Researcher: The target is a CoA-binding domain-containing protein, possibly one domain of it: MADDIEWILNNSRKIAVVGISDKPDRDSYRVAKYLSDNGYEIIPVNPMIQEWNGKKAYPDILSIPESIDVVDVFRKPDAVPEIVNQAISKRVKAIWLQEGIEHPDSEKRAMANGLRVVSNRCMMKEHRKLHRK
The starting binder is a nanobody of 116 residues: QVQLQESGGGLVQAGGSLRLSCAASGNISSILLMGWYRQAPGKEREFVAGIYKERLIYADSVKGRFTISRDNAKNTVYLQMNSLKPEDTAVYYCAALLSTGGGLYWGQGTQVTVSS

Computed backbone of the complex, before any changes:
């Protein structure tokens, strides 16, 4: 996991943020904004919104027409199995489950398919640790 | 467990067509995704087209040129590849993802070569 954290942060450009909010006071908004400000391309995924920060939002991972490096998940654990199915189908490189989100069976399935997996961590906090100034 | 048998690859001139077939056997009732991926030399294996549950899904690079279809009676998925380009040259792999767990099950691959 620790070397996956550094690898993902250093080797990813396109991040699909699943469960992203358009409300600025939500963690999913703040983390996505931070990542966008630090050079990552955010692909917003939430069926309930039309756009995020001027970018078209998609209802799920399968509807994204381009390649995805990381799927960053802000959804409750029971949503994780379907998210992993779609991530495997799209052959994403990594899945990141944000703080409080774990699903061990789905994590094992993702890893068995060659995906790097991080769980129960904030992508923003880990990026700050790696770039501590 | 699922077994996948591909056929239909070959050499074709740019602008031509090929049709790939993939027959599935084994635990076919659990298939969520059945589709096609490709790998050019020195590149990562990438998604091309698939049927996920009942949705037809295409990579942008093949939309309008490739058509995926399924014959449920034969448990076979077809990829009709029209208007082929040299950049379509790759080994094409049939793959399946099962609802019961595990990862993508892969066929052995079939070479598609598009000459200019």
């Amino acid at each position: 996991m620790a070397d996956d954290i550094e690898w993902i942060l250093n080797n990813s450009r396109k991040i699909a943020v699943v469960g992203i909010s358009d409300k600025p006071d939500r963690d999913s908004y703040r983390v996505a904004k931070y990542l966008s400000d630090n050079g990552y391309e955010i692909i917003p995924v939430n069926p309930m919104i039309q756009e995020w920060n001027g970018k078209k939002a998609y209802p799920d991972i399968l509807s994204i027409p381009e390649s995805i490096d990381v799927v960053d998940v802000f959804r409750k654990p029971d949503a994780v199995p379907e998210i992993v199915n779609q991530a495997i189908s799209k052959r994403v490189k990594a899945i990141w489950l944000q703080e409080g989100i774990e699903h061990p069976d789905s994590e094992k399935r993702a890893m068995a398919n060659g995906l790097r997996v991080v769980s129960n961590r904030c992508m923003m906090k880990e990026h700050r640790k790696l770039h501590r100034k | 467990q699922v077994q996948l048998q591909e056929s239909g690859g070959g050499l074709v001139q740019a602008g031509g067509s090929l049709r790939l077939s993939c027959a599935a056997s084994g635990n076919i009732s659990s298939i969520l995704l059945m589709g096609w991926y490709r790998q050019a030399p020195g590149k990562e294996r990438e998604f091309v087209a698939g049927i996920y549950k009942e949705r037809l899904i295409y990579a942008d690079s093949v939309k309008g040129r490739f058509t995926i279809s399924r014959d449920n009676a034969k448990n076979t998925v077809y990829l009709q590849m029209n208007s082929l380009k040299p950049e379509d040259t790759a080994v094409y792999y049939c793959a399946a993802l099962l609802s019961t767990g595990g990862g993508l099950y892969w066929g052995q691959g079939t070479q598609v070569t598009v000459s200019s």
Where does the nanobody sit, and what holds it there?

Modeller: Numbering runs sequentially along each chain. The site combines target helix residues, such as L62, E82, N85, I88, S89, R109 and N113, with loop residues D60, P65, R91 and K93. So it offers greasy patches, two acids and several basic groups. In the nanobody, CDR2 brings Y52, K53, R55 and I57 to target L62, E82 and D60. CDR1 places L32 and L33 against target N85 and S89. CDR3 lays L97 and L104 near target I88 and makes backbone H-bonds to target R109 and N113. Both the complexes and the verdicts on binding are computed from models, not measured.

Researcher: Trial 1 makes K53R and R55V. In the template, K53 forms a salt bridge with target E82 and R55 forms one with target D60. What happens?

Modeller: The pair is a poorer predicted binder, so the template stays. R53 keeps the bridge to E82, but V55 has no steady target contact. Losing a positive charge opposite D60 probably hurts, even though Y52 gains contact with target Q86.

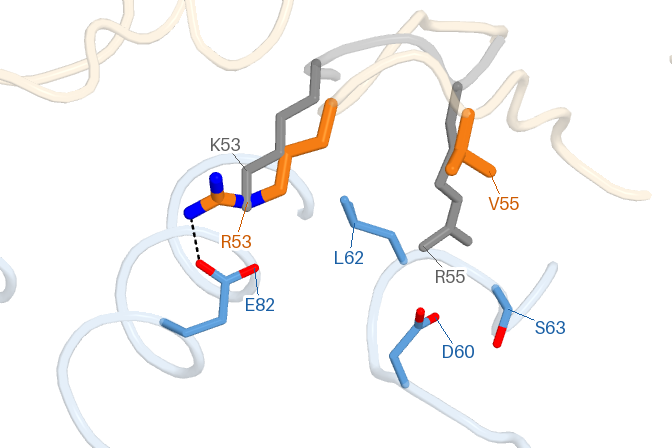
Close-up of K53R and R55V, with old side chains gray, new ones orange and target residues D60, L62, S63 and E82 blue. The close-ups each come from a single predicted structure, whose polar contacts are dashed; a bond that most other predictions lack is treated as absent in the text.

Researcher: Trial 2 turns to CDR3 with L97R and L104T. L97 rests against target N85 and I88; L104 touches I88 and makes a backbone H-bond to N113. Do polar replacements work?

Modeller: The modelled interface deteriorates badly, and the template is unchanged. The model settles on no trustworthy pose, so new contacts can't be read. Both substitutions take greasy surface away from I88, a likely cost, but their shares can't be separated.

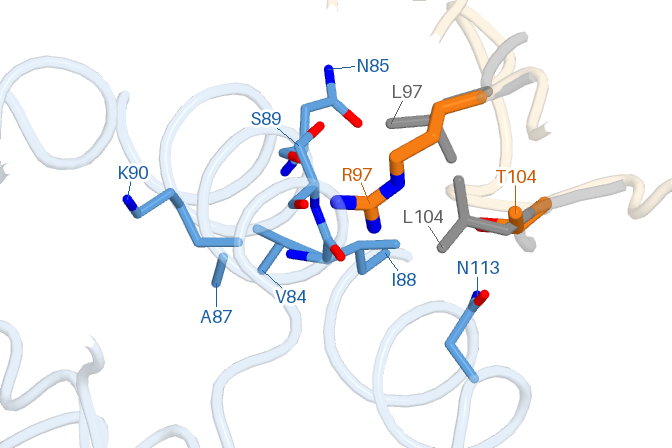
Close-up of L97R and L104T laid onto the earlier design's pose, near target N85, I88 and N113.

Researcher: Trial 3 combines Y52I, I57T and L104P. Y52 touches target L62 and E82 and H-bonds to E82, I57 covers L62, and L104 has the contacts just described. How does the trio fare?

Modeller: It is predicted to impair binding severely, and the template stands. Again the pose is unreliable. Isoleucine cannot make a side-chain H-bond to E82 as tyrosine can, which may contribute, but three changes arrive together.

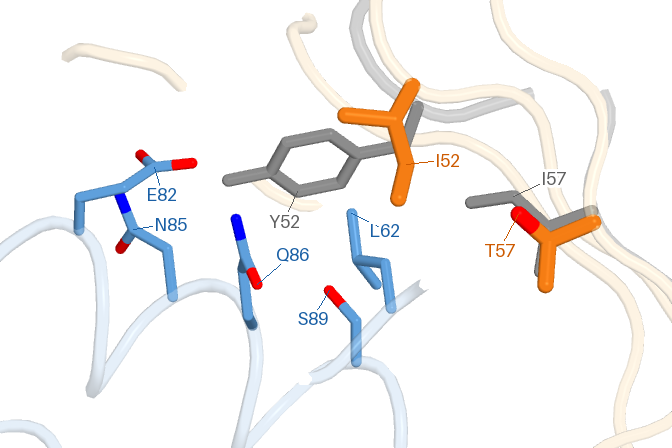
Close-up of Y52I and I57T laid onto the earlier design's pose, near target L62, E82, N85, Q86 and S89.

Researcher: Trial 4 makes L32M and L97K. L32 lies against target N85, and L97 against N85 and I88. Is lysine tolerated here?

Modeller: Not in this pairing: the complex is predicted to be strongly destabilized, and the template holds. No dependable contacts emerge. A charge at 97, beside greasy I88, is a plausible culprit, as with arginine earlier, though L32M could contribute.

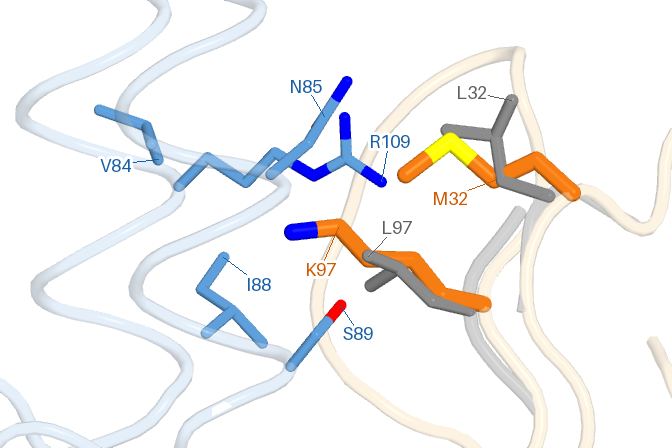
Close-up of L32M and L97K laid onto the earlier design's pose, near target N85, I88, S89 and R109.

Researcher: Trial 5 tests L33D with I57Y. L33 sits against target S89, and I57 against L62. Does the pair help?

Modeller: It is a far poorer predicted binder, so neither substitution is kept. The pose can't be trusted, and the trial doesn't say which change is responsible. Swapping a greasy leucine for a charged aspartate is the more drastic step.

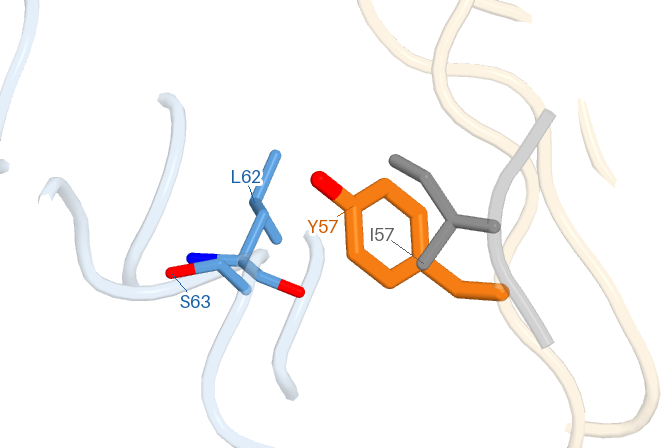
Close-up of I57Y near target L62 and S63.

Researcher: Trial 6 makes L32F and G103D. L32 contacts target N85, while G103 only grazes N113. What do a larger ring and an acid do?

Modeller: Together they make the modelled interface much worse, and the template remains. With no reliable pose, the contacts don't explain why. The extra bulk at 32 and the new charge at 103 are both candidates.

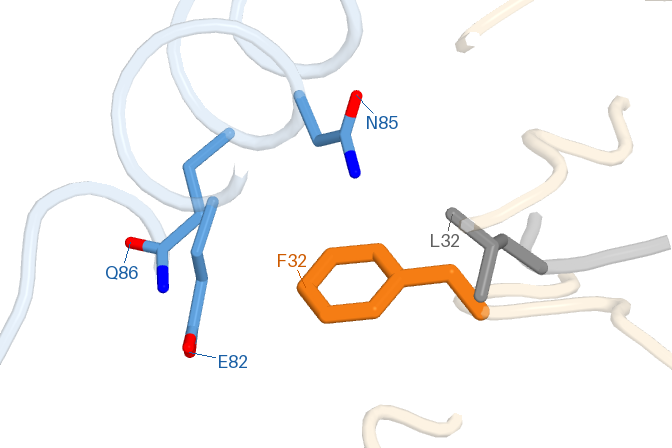
Close-up of L32F near target E82, N85 and Q86.

Researcher: Trial 7 pairs Y52K with L98I. Y52 touches target L62 and E82 and H-bonds to E82; L98 makes a backbone H-bond to R109. Could lysine suit the acid at E82?

Modeller: The prediction is a large loss of binding, and the template is retained. The pose is again unsettled. Lysine could in principle pair with E82, but it lacks tyrosine's aromatic ring, which may matter beside L62.

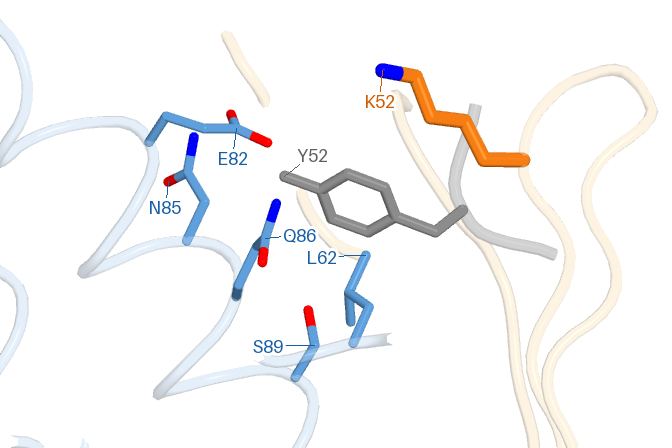
Close-up of Y52K laid onto the earlier design's pose, near target L62, E82, N85, Q86 and S89.

Researcher: Trial 8 makes R55W and G103H. R55 bridges to target D60, and G103 just brushes N113. Can new aromatic groups compensate?

Modeller: No, the pair is predicted to destabilize the complex greatly, and the template stays. H103 does gain an H-bond to the backbone of target A112 and contact with A112, and Y52 reaches Q86. But W55 has no steady contact, and G102 loses its backbone H-bond to R109. Uncharged tryptophan cannot replace the salt bridge, a likely part of the loss.

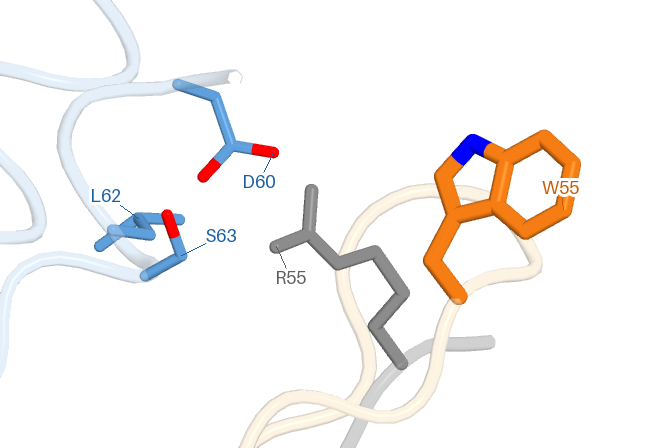
Close-up of R55W near target D60, L62 and S63.

Researcher: Trial 9 changes three CDR3 residues: L98I, S99G and L104V. L98 makes a backbone H-bond to target R109, S99 lies at the edge of R109, and L104 contacts I88 and H-bonds through its backbone to N113. Are such modest swaps harmless?

Modeller: They give a poorer predicted binder, though the drop is smaller than in the previous trial. The template is kept. The nanobody adopts a different pose, in which I98 and V104 have no steady contact and G99 only skims target G114. That shift prevents a residue-by-residue explanation.

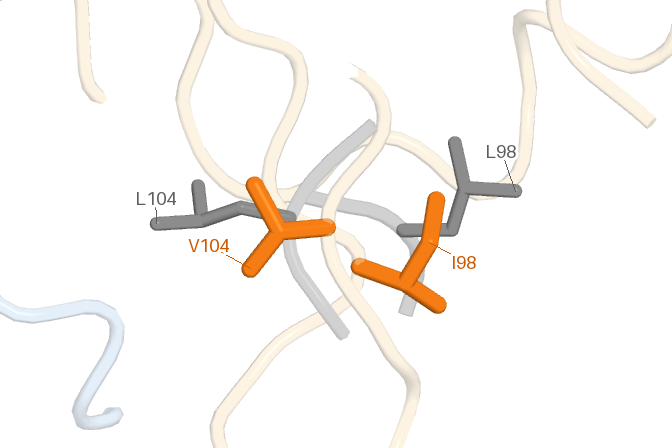
Close-up of L98I and L104V, with the old binder laid onto the new pose and no target residue close enough to be drawn.

Researcher: Trial 10 joins G103E to L104V. G103 scarcely meets target N113, while L104 touches I88 and holds N113 through its backbone. What follows?

Modeller: Predicted binding falls sharply, leaving the template as it was. No firm pose supports a contact analysis. Valine offers less greasy surface than leucine, and glutamate adds a charge; either could contribute.

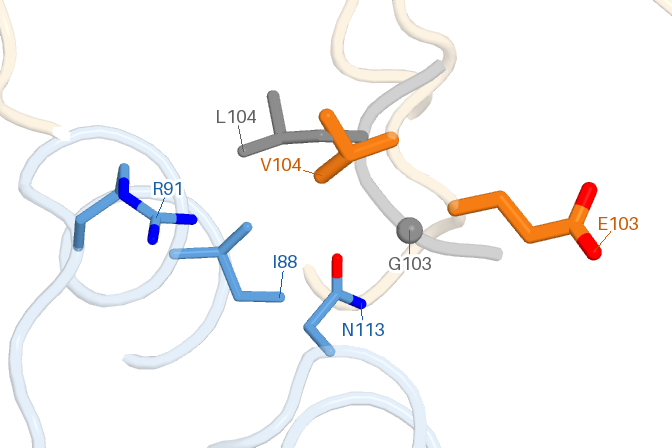
Close-up of G103E and L104V laid onto the earlier design's pose, near target I88, R91 and N113.

Researcher: Trial 11 makes L32I and L104M. L32 sits against target N85; L104 meets I88 and makes the backbone H-bond to N113. Does keeping both side chains greasy matter?

Modeller: This pair is a better predicted binder, so I32 and M104 enter the template. I32 still contacts N85, and M104 keeps the backbone H-bond, although its I88 contact is no longer listed. Y52 gains N85 and Q86, and G101 adds a backbone H-bond to R109. Preserved greasy character may help, but the two effects aren't isolated.

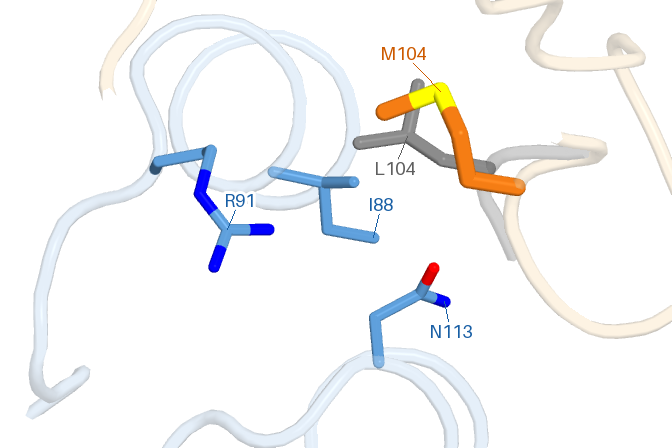
Close-up of L104M near target I88, R91 and N113.

Researcher: Trial 12 adds I28T, I57Y and L98Y. I28 has no steady target contact, I57 now only grazes L62, and L98 H-bonds to R109 through its backbone. What does I57Y do in this setting?

Modeller: The modelled interface improves, and all three substitutions are carried forward. Y57 H-bonds to target D60 and contacts D60, L62 and S63. Y98 keeps its backbone H-bond, S99 gains backbone H-bonds to N85 and R109, and W106 meets R91. R55 loses its links to D60 and S63. Tyrosine's mix of ring and hydroxyl probably suits this mixed patch, while T28 still touches nothing steadily.

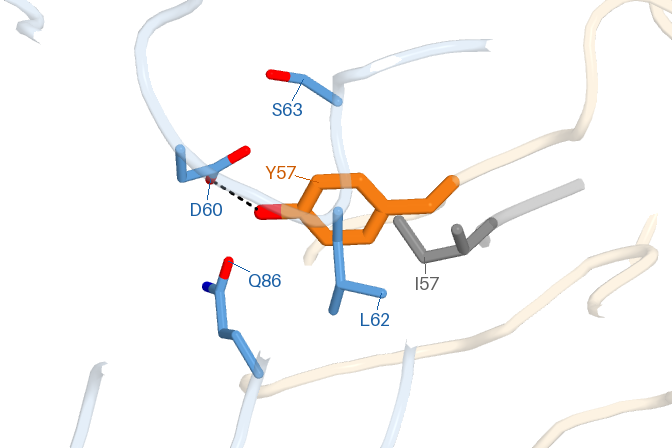
Close-up of I57Y near target D60, L62, S63 and Q86.

Researcher: Trial 13 makes A59I and G103L. A59 has no steady target contact, and G103 merely skims N113. Is there room for greasy side chains?

Modeller: The pair is predicted to improve binding, so I59 and L103 join the template. L103 now rests against target A112 and N113, while I59 only lightly meets P65 and K90. R55 regains its salt bridge with D60, and L97 reaches R109. Leucine's added greasy surface is a reasonable explanation, but A59I may share the credit.

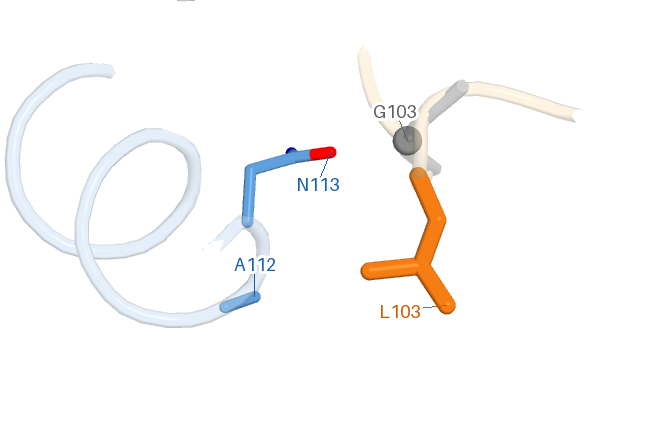
Close-up of G103L near target A112 and N113.

Researcher: Trial 14 tries Y52H and G102L. Y52 now touches target L62, E82, N85 and Q86 and H-bonds to E82; G102 makes backbone H-bonds to R109 and N113. Can histidine stand in for tyrosine?

Modeller: With G102L alongside, the result is a much poorer predicted binder, and the template is untouched. H52 keeps L62 and the E82 H-bond but loses N85 and Q86. L102 contacts R109 yet loses its backbone H-bond there, as does S99, and L97 drops I88 and R109. Histidine's smaller ring may cover less surface, but the CDR3 losses matter too.

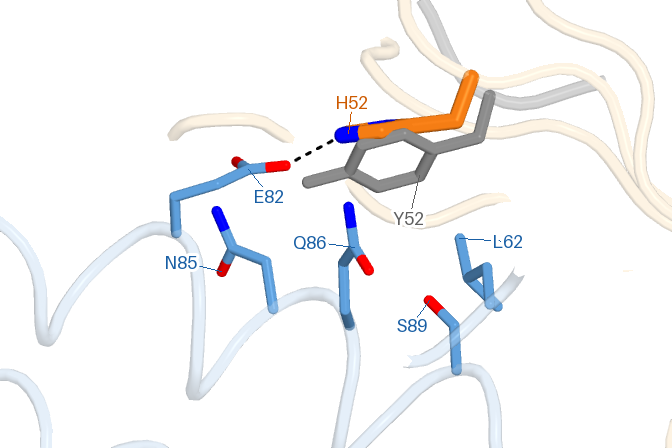
Close-up of Y52H near target L62, E82, N85, Q86 and S89.

Researcher: Trial 15 makes I32V and Y57M. I32 lightly touches target E82 and N85; Y57 H-bonds to D60 and covers D60, L62 and S63. Is a greasy side chain enough at 57?

Modeller: The complex is predicted to be strongly destabilized, so the template keeps I32 and Y57. M57 retains only L62, and V32 has no steady contact. F47 also loses L62, and L97 loses R109. Methionine has no hydroxyl to H-bond with D60, a probable contributor.

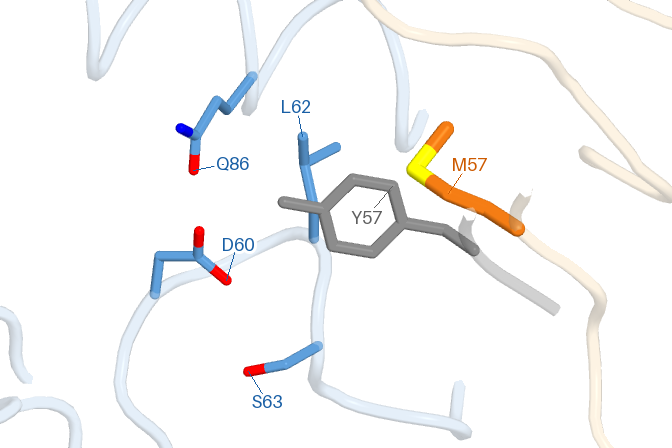
Close-up of Y57M near target D60, L62, S63 and Q86.

Researcher: Trial 16 combines Y57P, Y98H and G101D. Y57 has the contacts just described, while Y98 and G101 each make a backbone H-bond to target R109. How does this set compare?

Modeller: It is a poorer predicted binder, and the template remains. P57 keeps only L62, while H98 and D101 lose their R109 bonds. S99 loses N85, F47 loses L62 and L97 loses R109, though I32 gains firmer contact with N85. Proline, like methionine, cannot supply tyrosine's side-chain H-bond, but the CDR3 changes are equally suspect.

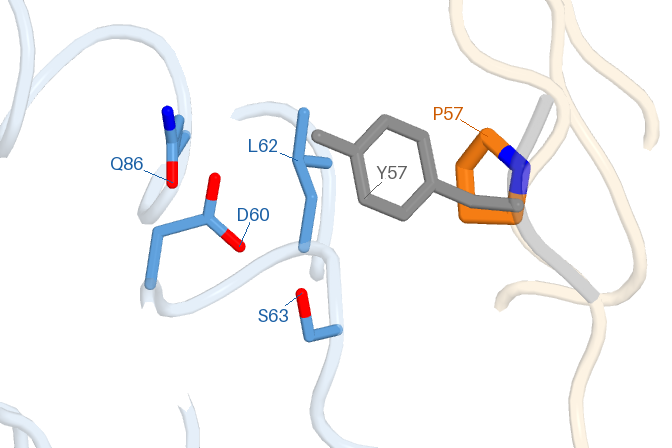
Close-up of Y57P near target D60, L62, S63 and Q86.

Researcher: Which design leads overall, and what does it carry?

Modeller: The design from trial 13 leads, and is predicted to bind far better than the start. It carries I28T, L32I, I57Y, A59I, L98Y, G103L and L104M.
The leading sequence is: QVQLQESGGGLVQAGGSLRLSCAASGNTSSIILMGWYRQAPGKEREFVAGIYKERLYYIDSVKGRFTISRDNAKNTVYLQMNSLKPEDTAVYYCAALYSTGGLMYWGQGTQVTVSS

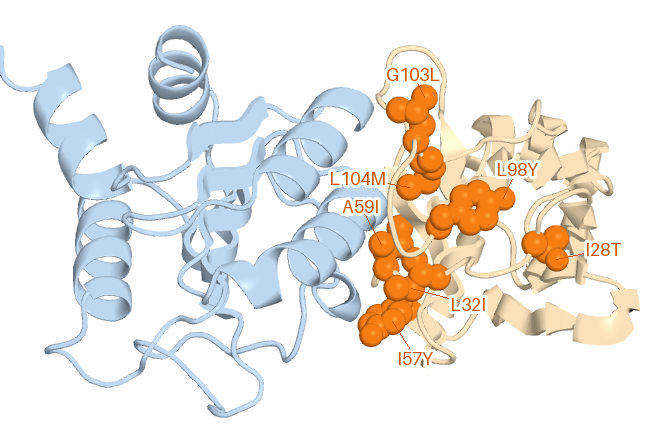
The whole final complex, with the target pale blue, the binder pale orange and the side chains that differ from the start as orange spheres.

Researcher: What does this target want from a binder?

Modeller: The predictions favor tyrosine at binder positions 52 and 57, where a ring and a hydroxyl together serve target L62 and its acidic neighbors E82 and D60. Isoleucine, lysine and histidine at 52 all appear in failed trials, as do threonine, methionine and proline at 57. Y57 itself fails beside L33D, so its surroundings count.

Basic side chains suit 53 and 55, facing E82 and D60, although one improved design lacks the R55 bridge. Positions 33 and 97 seem to want greasy, uncharged side chains against S89, N85 and I88. At 32 and 104, isoleucine and methionine fare best, yet other greasy choices fail in company, so greasiness alone is no guarantee. Leucine at 103 looks favorable over A112 and N113, whereas aspartate, glutamate and histidine there all sit in losing sets.

In CDR3, it seems wise to protect the backbone H-bonds from 98, 99, 101 and 102 to R109, and to leave the glycines at 101 and 102 alone. What to avoid is charge at 97, and probably at 33 and 103. Because every trial mixes substitutions, these are leanings, not proven rules.